Nanobody design against FabZ

The target is 3-hydroxyacyl-[acyl-carrier-protein] dehydratase FabZ from Planctomycetia: MKFSLIDQISEIHPGERISAIKCLSLAEEYLQDHFPRFPVMPGVLMLEAMTQTGAWLVRVTNNFSHSLTVLKEARNVKYGNFVEPGEMLIVKAELVKMDGNLASLKVSGELAGNVAVSSRIVLESYNSSGTDEPNITDQNAIRQLKQQYELLYRQHSAV

Starting nanobody, numbered sequentially along the chain: EVQLQASGGGFVQPGGSLRLSCAASGATFNTYAKGWFRQAPGKEREFVSAIGSGSNPKHYYADSVKGRFTISRDNSKNTVYLQMNSLRAEDTATYYCAWVGLSLSFEDIIYWGQGTQVTVSS

In silico complex, binder last:
Amino acid sequence: MKFSLIDQISEIHPGERISAIKCLSLAEEYLQDHFPRFPVMPGVLMLEAMTQTGAWLVRVTNNFSHSLTVLKEARNVKYGNFVEPGEMLIVKAELVKMDGNLASLKVSGELAGNVAVSSRIVLESYNSSGTDEPNITDQNAIRQLKQQYELLYRQHSAV
Amino acid sequence: EVQLQASGGGFVQPGGSLRLSCAASGATFNTYAKGWFRQAPGKEREFVSAIGSGSNPKHYYADSVKGRFTISRDNSKNTVYLQMNSLRAEDTATYYCAWVGLSLSFEDIIYWGQGTQVTVSS
Repeated sequence: MKFSLIDQISEIHPGERISAIKCLSLAEEYLQDHFPRFPVMPGVLMLEAMTQTGAWLVRVTNNFSHSLTVLKEARNVKYGNFVEPGEMLIVKAELVKMDGNLASLKVSGELAGNVAVSSRIVLESYNSSGTDEPNITDQNAIRQLKQQYELLYRQHSAV
Repeated sequence: EVQLQASGGGFVQPGGSLRLSCAASGATFNTYAKGWFRQAPGKEREFVSAIGSGSNPKHYYADSVKGRFTISRDNSKNTVYLQMNSLRAEDTATYYCAWVGLSLSFEDIIYWGQGTQVTVSS
């Protein structure tokens, strides 16, 4: 993914669940195509935020074993509410099942405790090598993913 | 295929009220947000109002109707409503309901309903 939609991983329990934060800013370019005076986050980007969040859970759960984690299927997508600039979407994913390199997850995005979007997704993990053994290109991508993860999930001690 | 049927249009004097209804058939009512749009003769279709489908939904209104129109829904009846009060000649149009994605743009209209005519005149 060239650009992260999520801003922070707030909680992660490998093999179980993750919670992340997306803060919507009026500066985001995709808001330019809305009806006048009603800039809102597109539902398809809410699905992408849930996908990225689920992908982090999968990567941490399998100890960054693969360089690519992609959306294979989205089912039962529900677009419950709009998200406006200045609002914070709490993005959650729960691992339901692992079957080889396929992960099934329940995912949701919430505004102030109310579900704004939800789905069931399947993510597929793989390497550019075409096998479960990462080649040099995969190893470099995995290193970059670990660096990105450290930026998103930072434990800070108040002094 | 989802079928959206708008109804409740008619002739009304300025200052009057009408309530439009849009009933849905099919399984997708709770999947999408709901919108009302209108088109006067010779003009482009324009946004009127929108409501989310989940709990505690947001409501949106075009400036031209704010304070006079109210959008609501009844999920048990798969129906969205537009209560139109203090009607003006400028509100004369064909009114359409639509199921929309959460982007509030014409490119993200998922389904359009059949239109219902509203005519406001003396």

All structures and binding changes here come from computational prediction, not measurement.

1. Ser55Thr leaves predicted binding unchanged. In the binder's CDR2, serine hydrogen-bonds to target Asn114, and threonine does the same. Both carry a hydroxyl, and the extra methyl appears to add nothing. The starting design remains the incumbent, the best design so far.

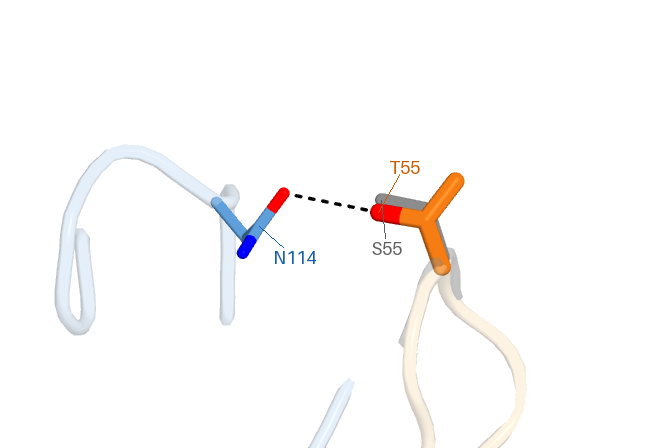
Ser55Thr beside target Asn114, with the old side chain gray, the new one orange and target residues blue. Dashes in these pictures mark polar contacts in a single prediction; some don't hold up in repeat predictions, and the text doesn't count them.

2. Pro57Tyr/Phe106Lys is predicted to impair binding severely, and the mutant cannot be placed reliably on the target. In the incumbent, CDR2 Pro57 grazes target Asn81, while CDR3 Phe106 rests against target Phe35. Removing proline may loosen its loop, and lysine is a poor substitute in an aromatic pairing, but the two effects cannot be separated.

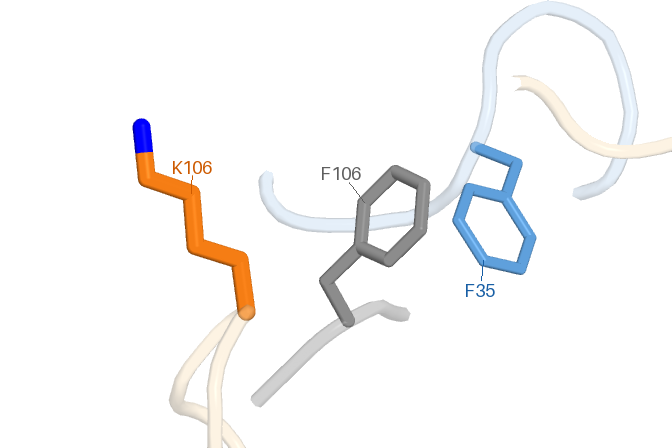
Phe106Lys near target Phe35, with the mutant overlaid on the earlier design's pose.

3. With Gly52Ala, predicted binding is about the same. This CDR2 glycine skims target Gly80, Asn81 and Phe82; alanine makes fuller contact with the last two, and binder Lys58 also settles against Asn81. However, binder Ser53 loses its backbone hydrogen bond to target Gly80, and binder Ser55 its bond to target Asn114. The gains and losses may cancel, and the incumbent stays.

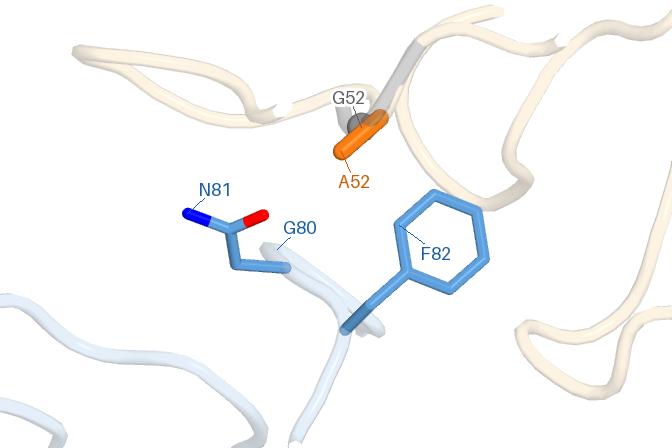
Gly52Ala with target Gly80, Asn81 and Phe82.

4. Ser53Arg/Leu102Val is expected to reduce affinity greatly, and no dependable complex emerges. CDR2 Ser53 normally hydrogen-bonds to the backbone of target Tyr79 and Gly80. CDR3 Leu102 lies against target Met46, Tyr79, Asn81 and Phe82. The shorter valine might underfill this largely hydrophobic patch, or arginine might disturb the backbone pairing.

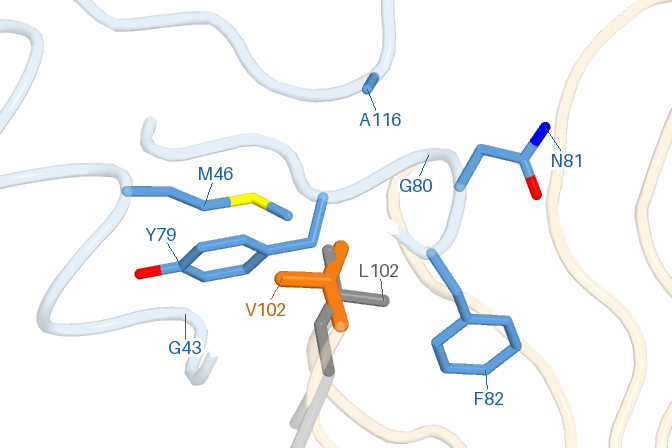
Leu102Val among target residues including Met46, Tyr79, Asn81 and Phe82.

5. Predicted binding is sharply reduced by Gly52Phe/Leu102Arg, whose position on the target is uncertain. The mutant puts a large ring where CDR2 runs close to target Gly80 through Phe82, and a charge where leucine meets target Met46 and Tyr79. Either crowding or charge burial could be responsible.

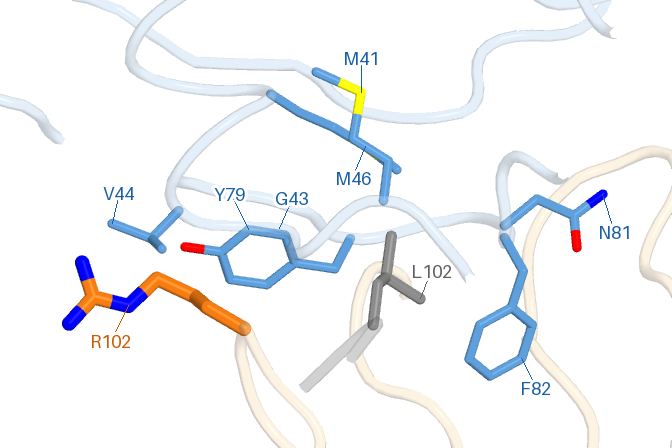
Leu102Arg overlaid on the earlier design's pose, near target Val44, Met46, Tyr79 and Phe82.

6. Thr31Asp has no appreciable effect on predicted binding. The CDR1 threonine forms a backbone hydrogen bond with target Tyr79. Aspartate gives this up and leans against target Lys78, without a salt bridge, while binder Ser53 gains a hydrogen bond to the backbone of target Gly80. The exchange seems even, and the mutation is not kept.

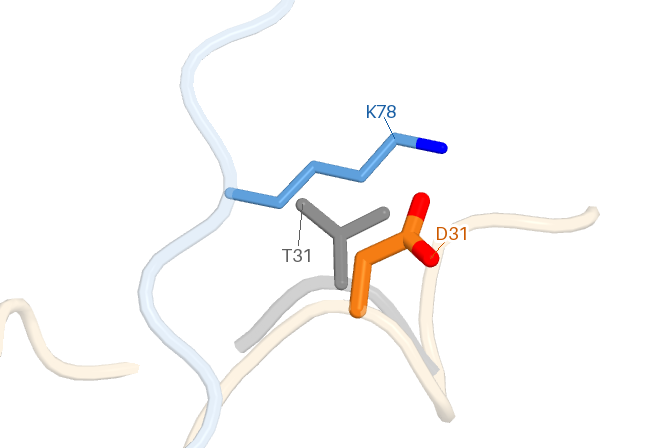
Thr31Asp by target Lys78, with the old binder superimposed on the new pose.

7. Val100Leu is predicted to improve binding. Neither side chain at this CDR3 position touches the target consistently, and the bond from binder Ser55 to target Asn114 disappears, so the contacts do not explain the gain. Leucine may support the loop's shape from within. This mutant becomes the incumbent.

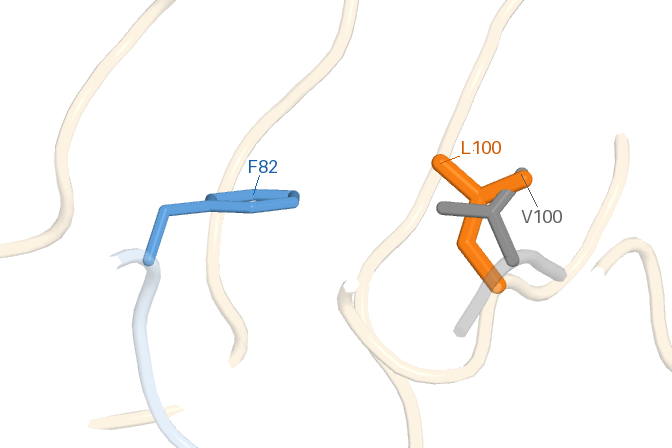
Val100Leu and target Phe82.

8. Lys58Arg is expected to weaken affinity drastically, leaving no trustworthy pose. This CDR2 lysine hydrogen-bonds through its backbone to target Asn81, bonds to the backbone of target Phe82, lies along Phe82 and Glu84, and forms a salt bridge with target Glu87. Arginine preserves the charge, so its longer reach and broad, flat tip probably fit this network poorly.

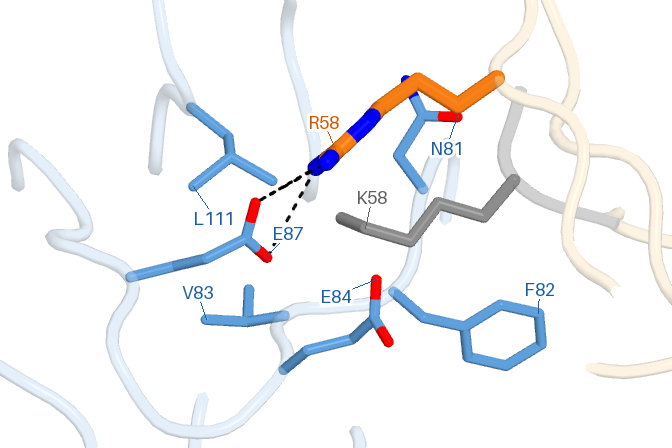
Lys58Arg with target Asn81, Phe82, Glu84 and Glu87.

9. Predicted binding holds steady with Thr31Tyr. The binder keeps its backbone hydrogen bond to target Tyr79, and the new ring rests on target Lys78. There seems to be room for a large side chain here, but little reward for this extra contact. The incumbent stands.

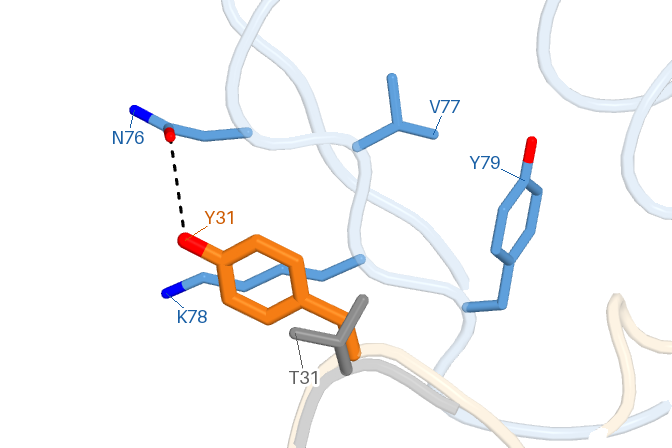
Thr31Tyr alongside target Asn76, Val77, Lys78 and Tyr79.

10. Phe29Lys/Asp108Glu is expected to enhance affinity. Neither original residue has a stable target contact. Now CDR1 Lys29 brushes target Asn76 and Val77, and CDR3 Glu108 just reaches target Pro42. Binder Asn30 also nestles against Val77, and both it and binder Thr31 hydrogen-bond to that residue's backbone. Closer pairing of CDR1 with the target may explain the gain, though neither mutation can be credited alone. Both join Leu100 in the new incumbent.

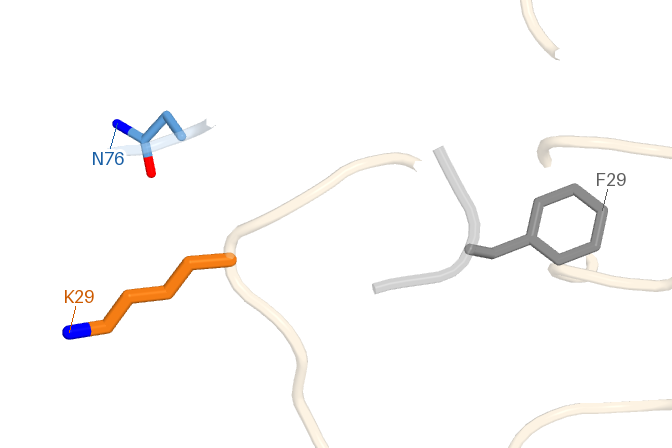
Phe29Lys near target Asn76, with the old binder superimposed on the new pose.

11. Ala33Met/Lys58Tyr greatly reduces predicted binding, and the modelled complex is unreliable. CDR1 Ala33 sits against target Phe82, where methionine may be too long. Tyrosine at binder position 58 cannot supply lysine's salt bridge to target Glu87. This fits the sensitivity seen with arginine, although the pair does not isolate it.

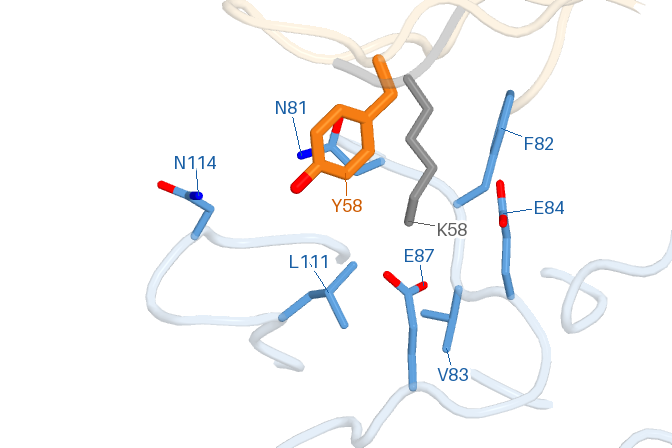
Lys58Tyr among target residues including Asn81, Phe82, Glu84 and Glu87.

12. Pro57His is predicted to impair binding substantially. Proline only grazes target Asn81, and histidine makes similarly faint contact with target Gly80 and Asn81. Farther away, binder Leu104 loses contact with target Val40. These small changes hardly account for the drop; proline's restricted backbone may help hold neighboring Lys58 in position.

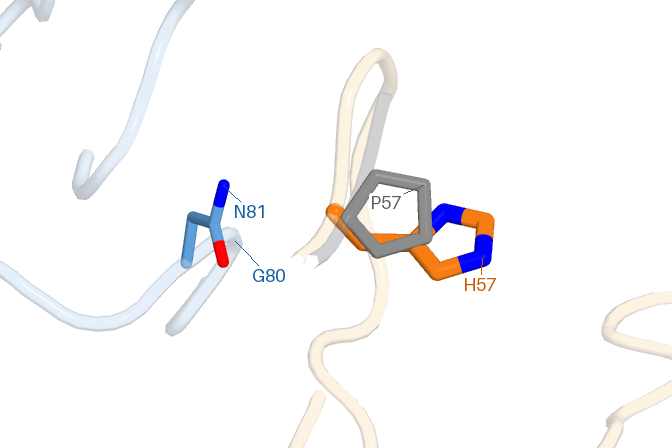
Pro57His next to target Gly80 and Asn81.

13. Predicted binding also falls steeply with Pro57Arg, this time without a credible pose. Tyrosine, histidine and arginine have now all appeared at this binder position in much poorer mutants. Since proline scarcely meets target Asn81, a role in shaping CDR2 is plausible, though all three replacements are also bulkier.

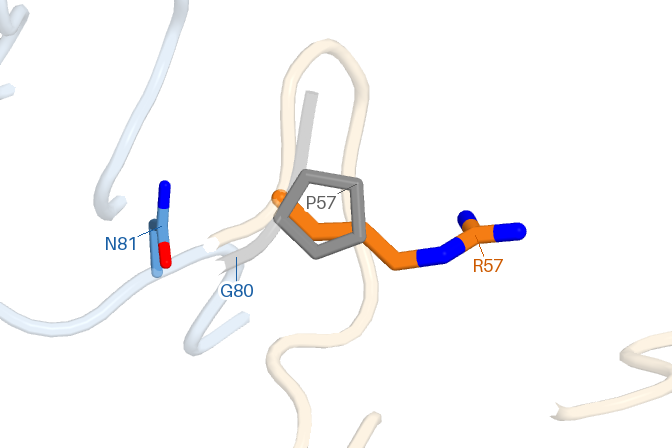
Pro57Arg next to target Gly80 and Asn81.

14. Thr31Glu/Ser53Tyr leaves predicted binding essentially unchanged. Like threonine, binder Glu31 touches target Lys78 and pairs its backbone with target Val77 and Tyr79. Binder Tyr53 replaces serine's side-chain bond to Tyr79 with a backbone one, retains the bond to target Gly80, and lies against Lys78. Backbone pairing can survive very different side chains, which may explain the tolerance. Neither mutation is kept.

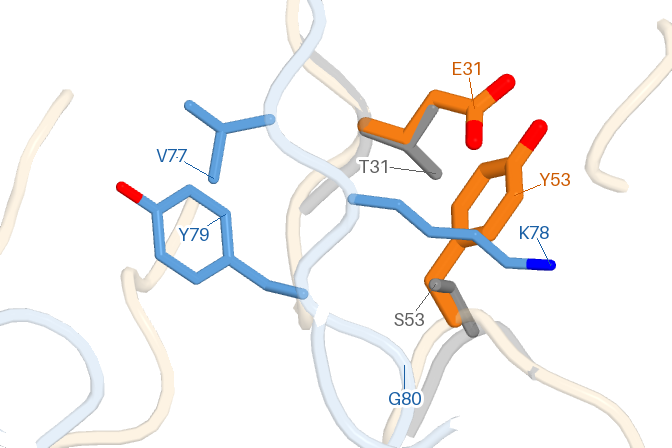
Thr31Glu/Ser53Tyr along target Val77, Lys78, Tyr79 and Gly80.

15. Tyr32Trp is expected to reduce affinity severely, and the mutant finds no convincing placement. The CDR1 tyrosine lies against target Tyr79. Tryptophan is also aromatic, but its larger double ring, lacking the hydroxyl, may not suit the available space.

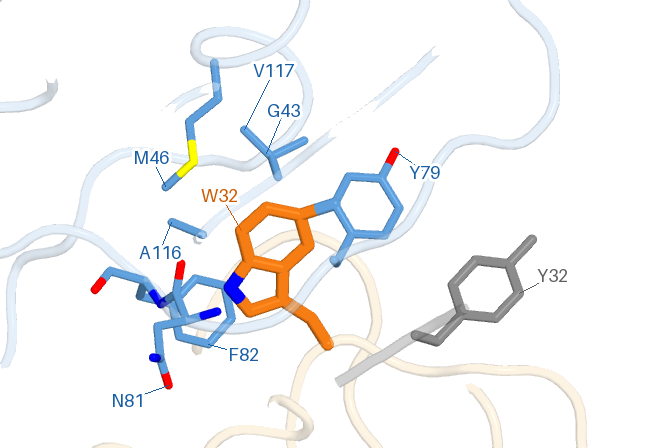
Tyr32Trp among target residues including Gly43, Met46, Tyr79 and Phe82.

16. With Thr31Ile/Tyr32Val, predicted binding is reduced. Binder Val32 still contacts target Tyr79, but Ile31 only brushes it, losing threonine's backbone bonds and its contact with target Lys78. The pose moves: binder Asn30 leaves target Val77, and framework Phe47 leaves target Phe35. Binder Ala50 and Leu100 reach target Phe38 and Phe35 respectively, and binder Lys58 gains a salt bridge to target Glu84. These gains apparently fall short, perhaps because valine covers less surface than the tyrosine ring.

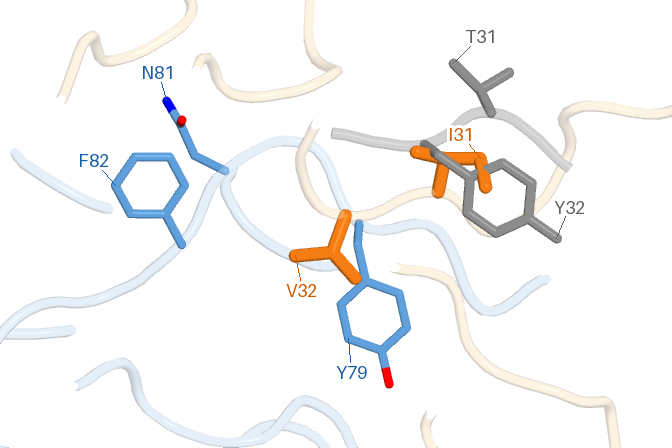
Thr31Ile/Tyr32Val near target Tyr79, Asn81 and Phe82, with the old binder superimposed on the new pose.

17. Gly52Ser is predicted to impair binding greatly, with no well-defined complex. The binder's glycine passes close to target Gly80, Asn81 and Phe82. Alanine is tolerated in the starting design, so a side chain is not forbidden outright. Serine's hydroxyl may lack room or a partner, though the surrounding design has also changed since that comparison.

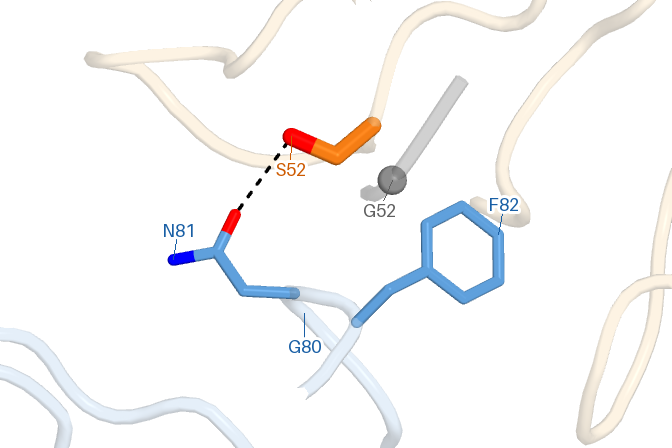
Gly52Ser with target Gly80, Asn81 and Phe82.

18. Thr31Val is expected to enhance affinity greatly. Replacing threonine's hydroxyl with a methyl leaves this binder residue only brushing target Tyr79, and the pose shifts. Binder Lys29 takes over the contact with target Lys78 and the backbone bond to Tyr79, while binder Tyr32 reaches target Pro42. As in mutant 16, binder Asn30 leaves target Val77 and binder Phe47 leaves target Phe35, but here the tyrosine ring remains. The benefit probably comes from reseating CDR1 rather than from valine's own contact. This mutant becomes the incumbent.

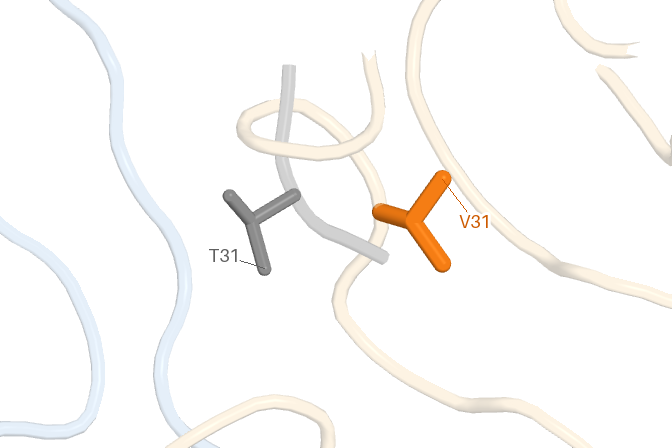
Thr31Val, with the old binder superimposed on the new pose and no target residue near enough to draw.

The best design carries Phe29Lys/Thr31Val/Val100Leu/Asp108Glu. Its modelled interface is confident, and its predicted binding is far better than that of the start.

Final sequence: EVQLQASGGGFVQPGGSLRLSCAASGATKNVYAKGWFRQAPGKEREFVSAIGSGSNPKHYYADSVKGRFTISRDNSKNTVYLQMNSLRAEDTATYYCAWLGLSLSFEEIIYWGQGTQVTVSS

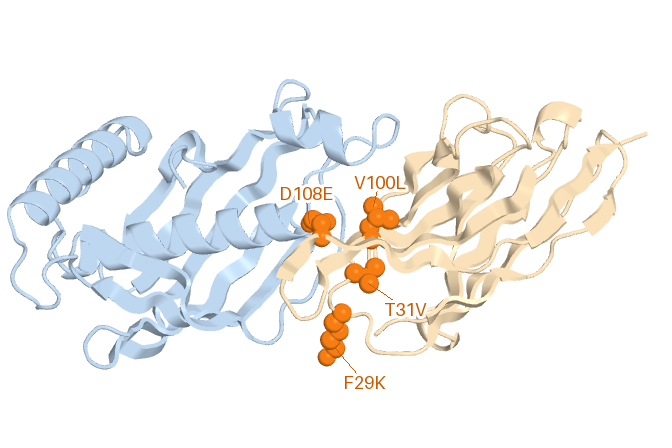
The final complex, with the target pale blue, the binder pale orange and side chains that differ from the start as orange spheres.

The predictions favor a binder that follows the target's loop from Lys78 to Glu84 with backbone hydrogen bonds. In the final model, binder Lys29 pairs with target Tyr79, binder Ser53 and Gly54 with target Gly80, and binder Asn56 and Lys58 with target Asn81. Lysine is preferred at binder position 58, where it forms salt bridges to target Glu84 and Glu87. Nearby, the predictions support proline at 57 and glycine, or perhaps alanine, at 52.

They also favor nonpolar cover for the target's aromatic residues. Binder Phe37, Leu100 and Ile110 meet target Phe35, while binder Ala33, Phe47, Ala50, Tyr60 and Leu100 surround target Phe38. Tyrosine suits binder position 32, hydrogen-bonding to target His34 and touching Pro42, Met46, Tyr79 and Phe82; valine beside it at 31 appears to help indirectly. In CDR3, Leu102 contacts target Val44 and Tyr79, Phe106 contacts target Leu47, Ala74 and Val77, and Glu108 hydrogen-bonds to the backbone of target Gly43 and Val44. The preferences at these last three positions are less certain, since each is only mutated as part of a pair.

The predictions argue against arginine at binder position 58, tryptophan at 32, serine at 52 and bulky replacements for Pro57. Against this target, even a chemically conservative mutation can matter greatly, apparently because of how it fits and positions a loop.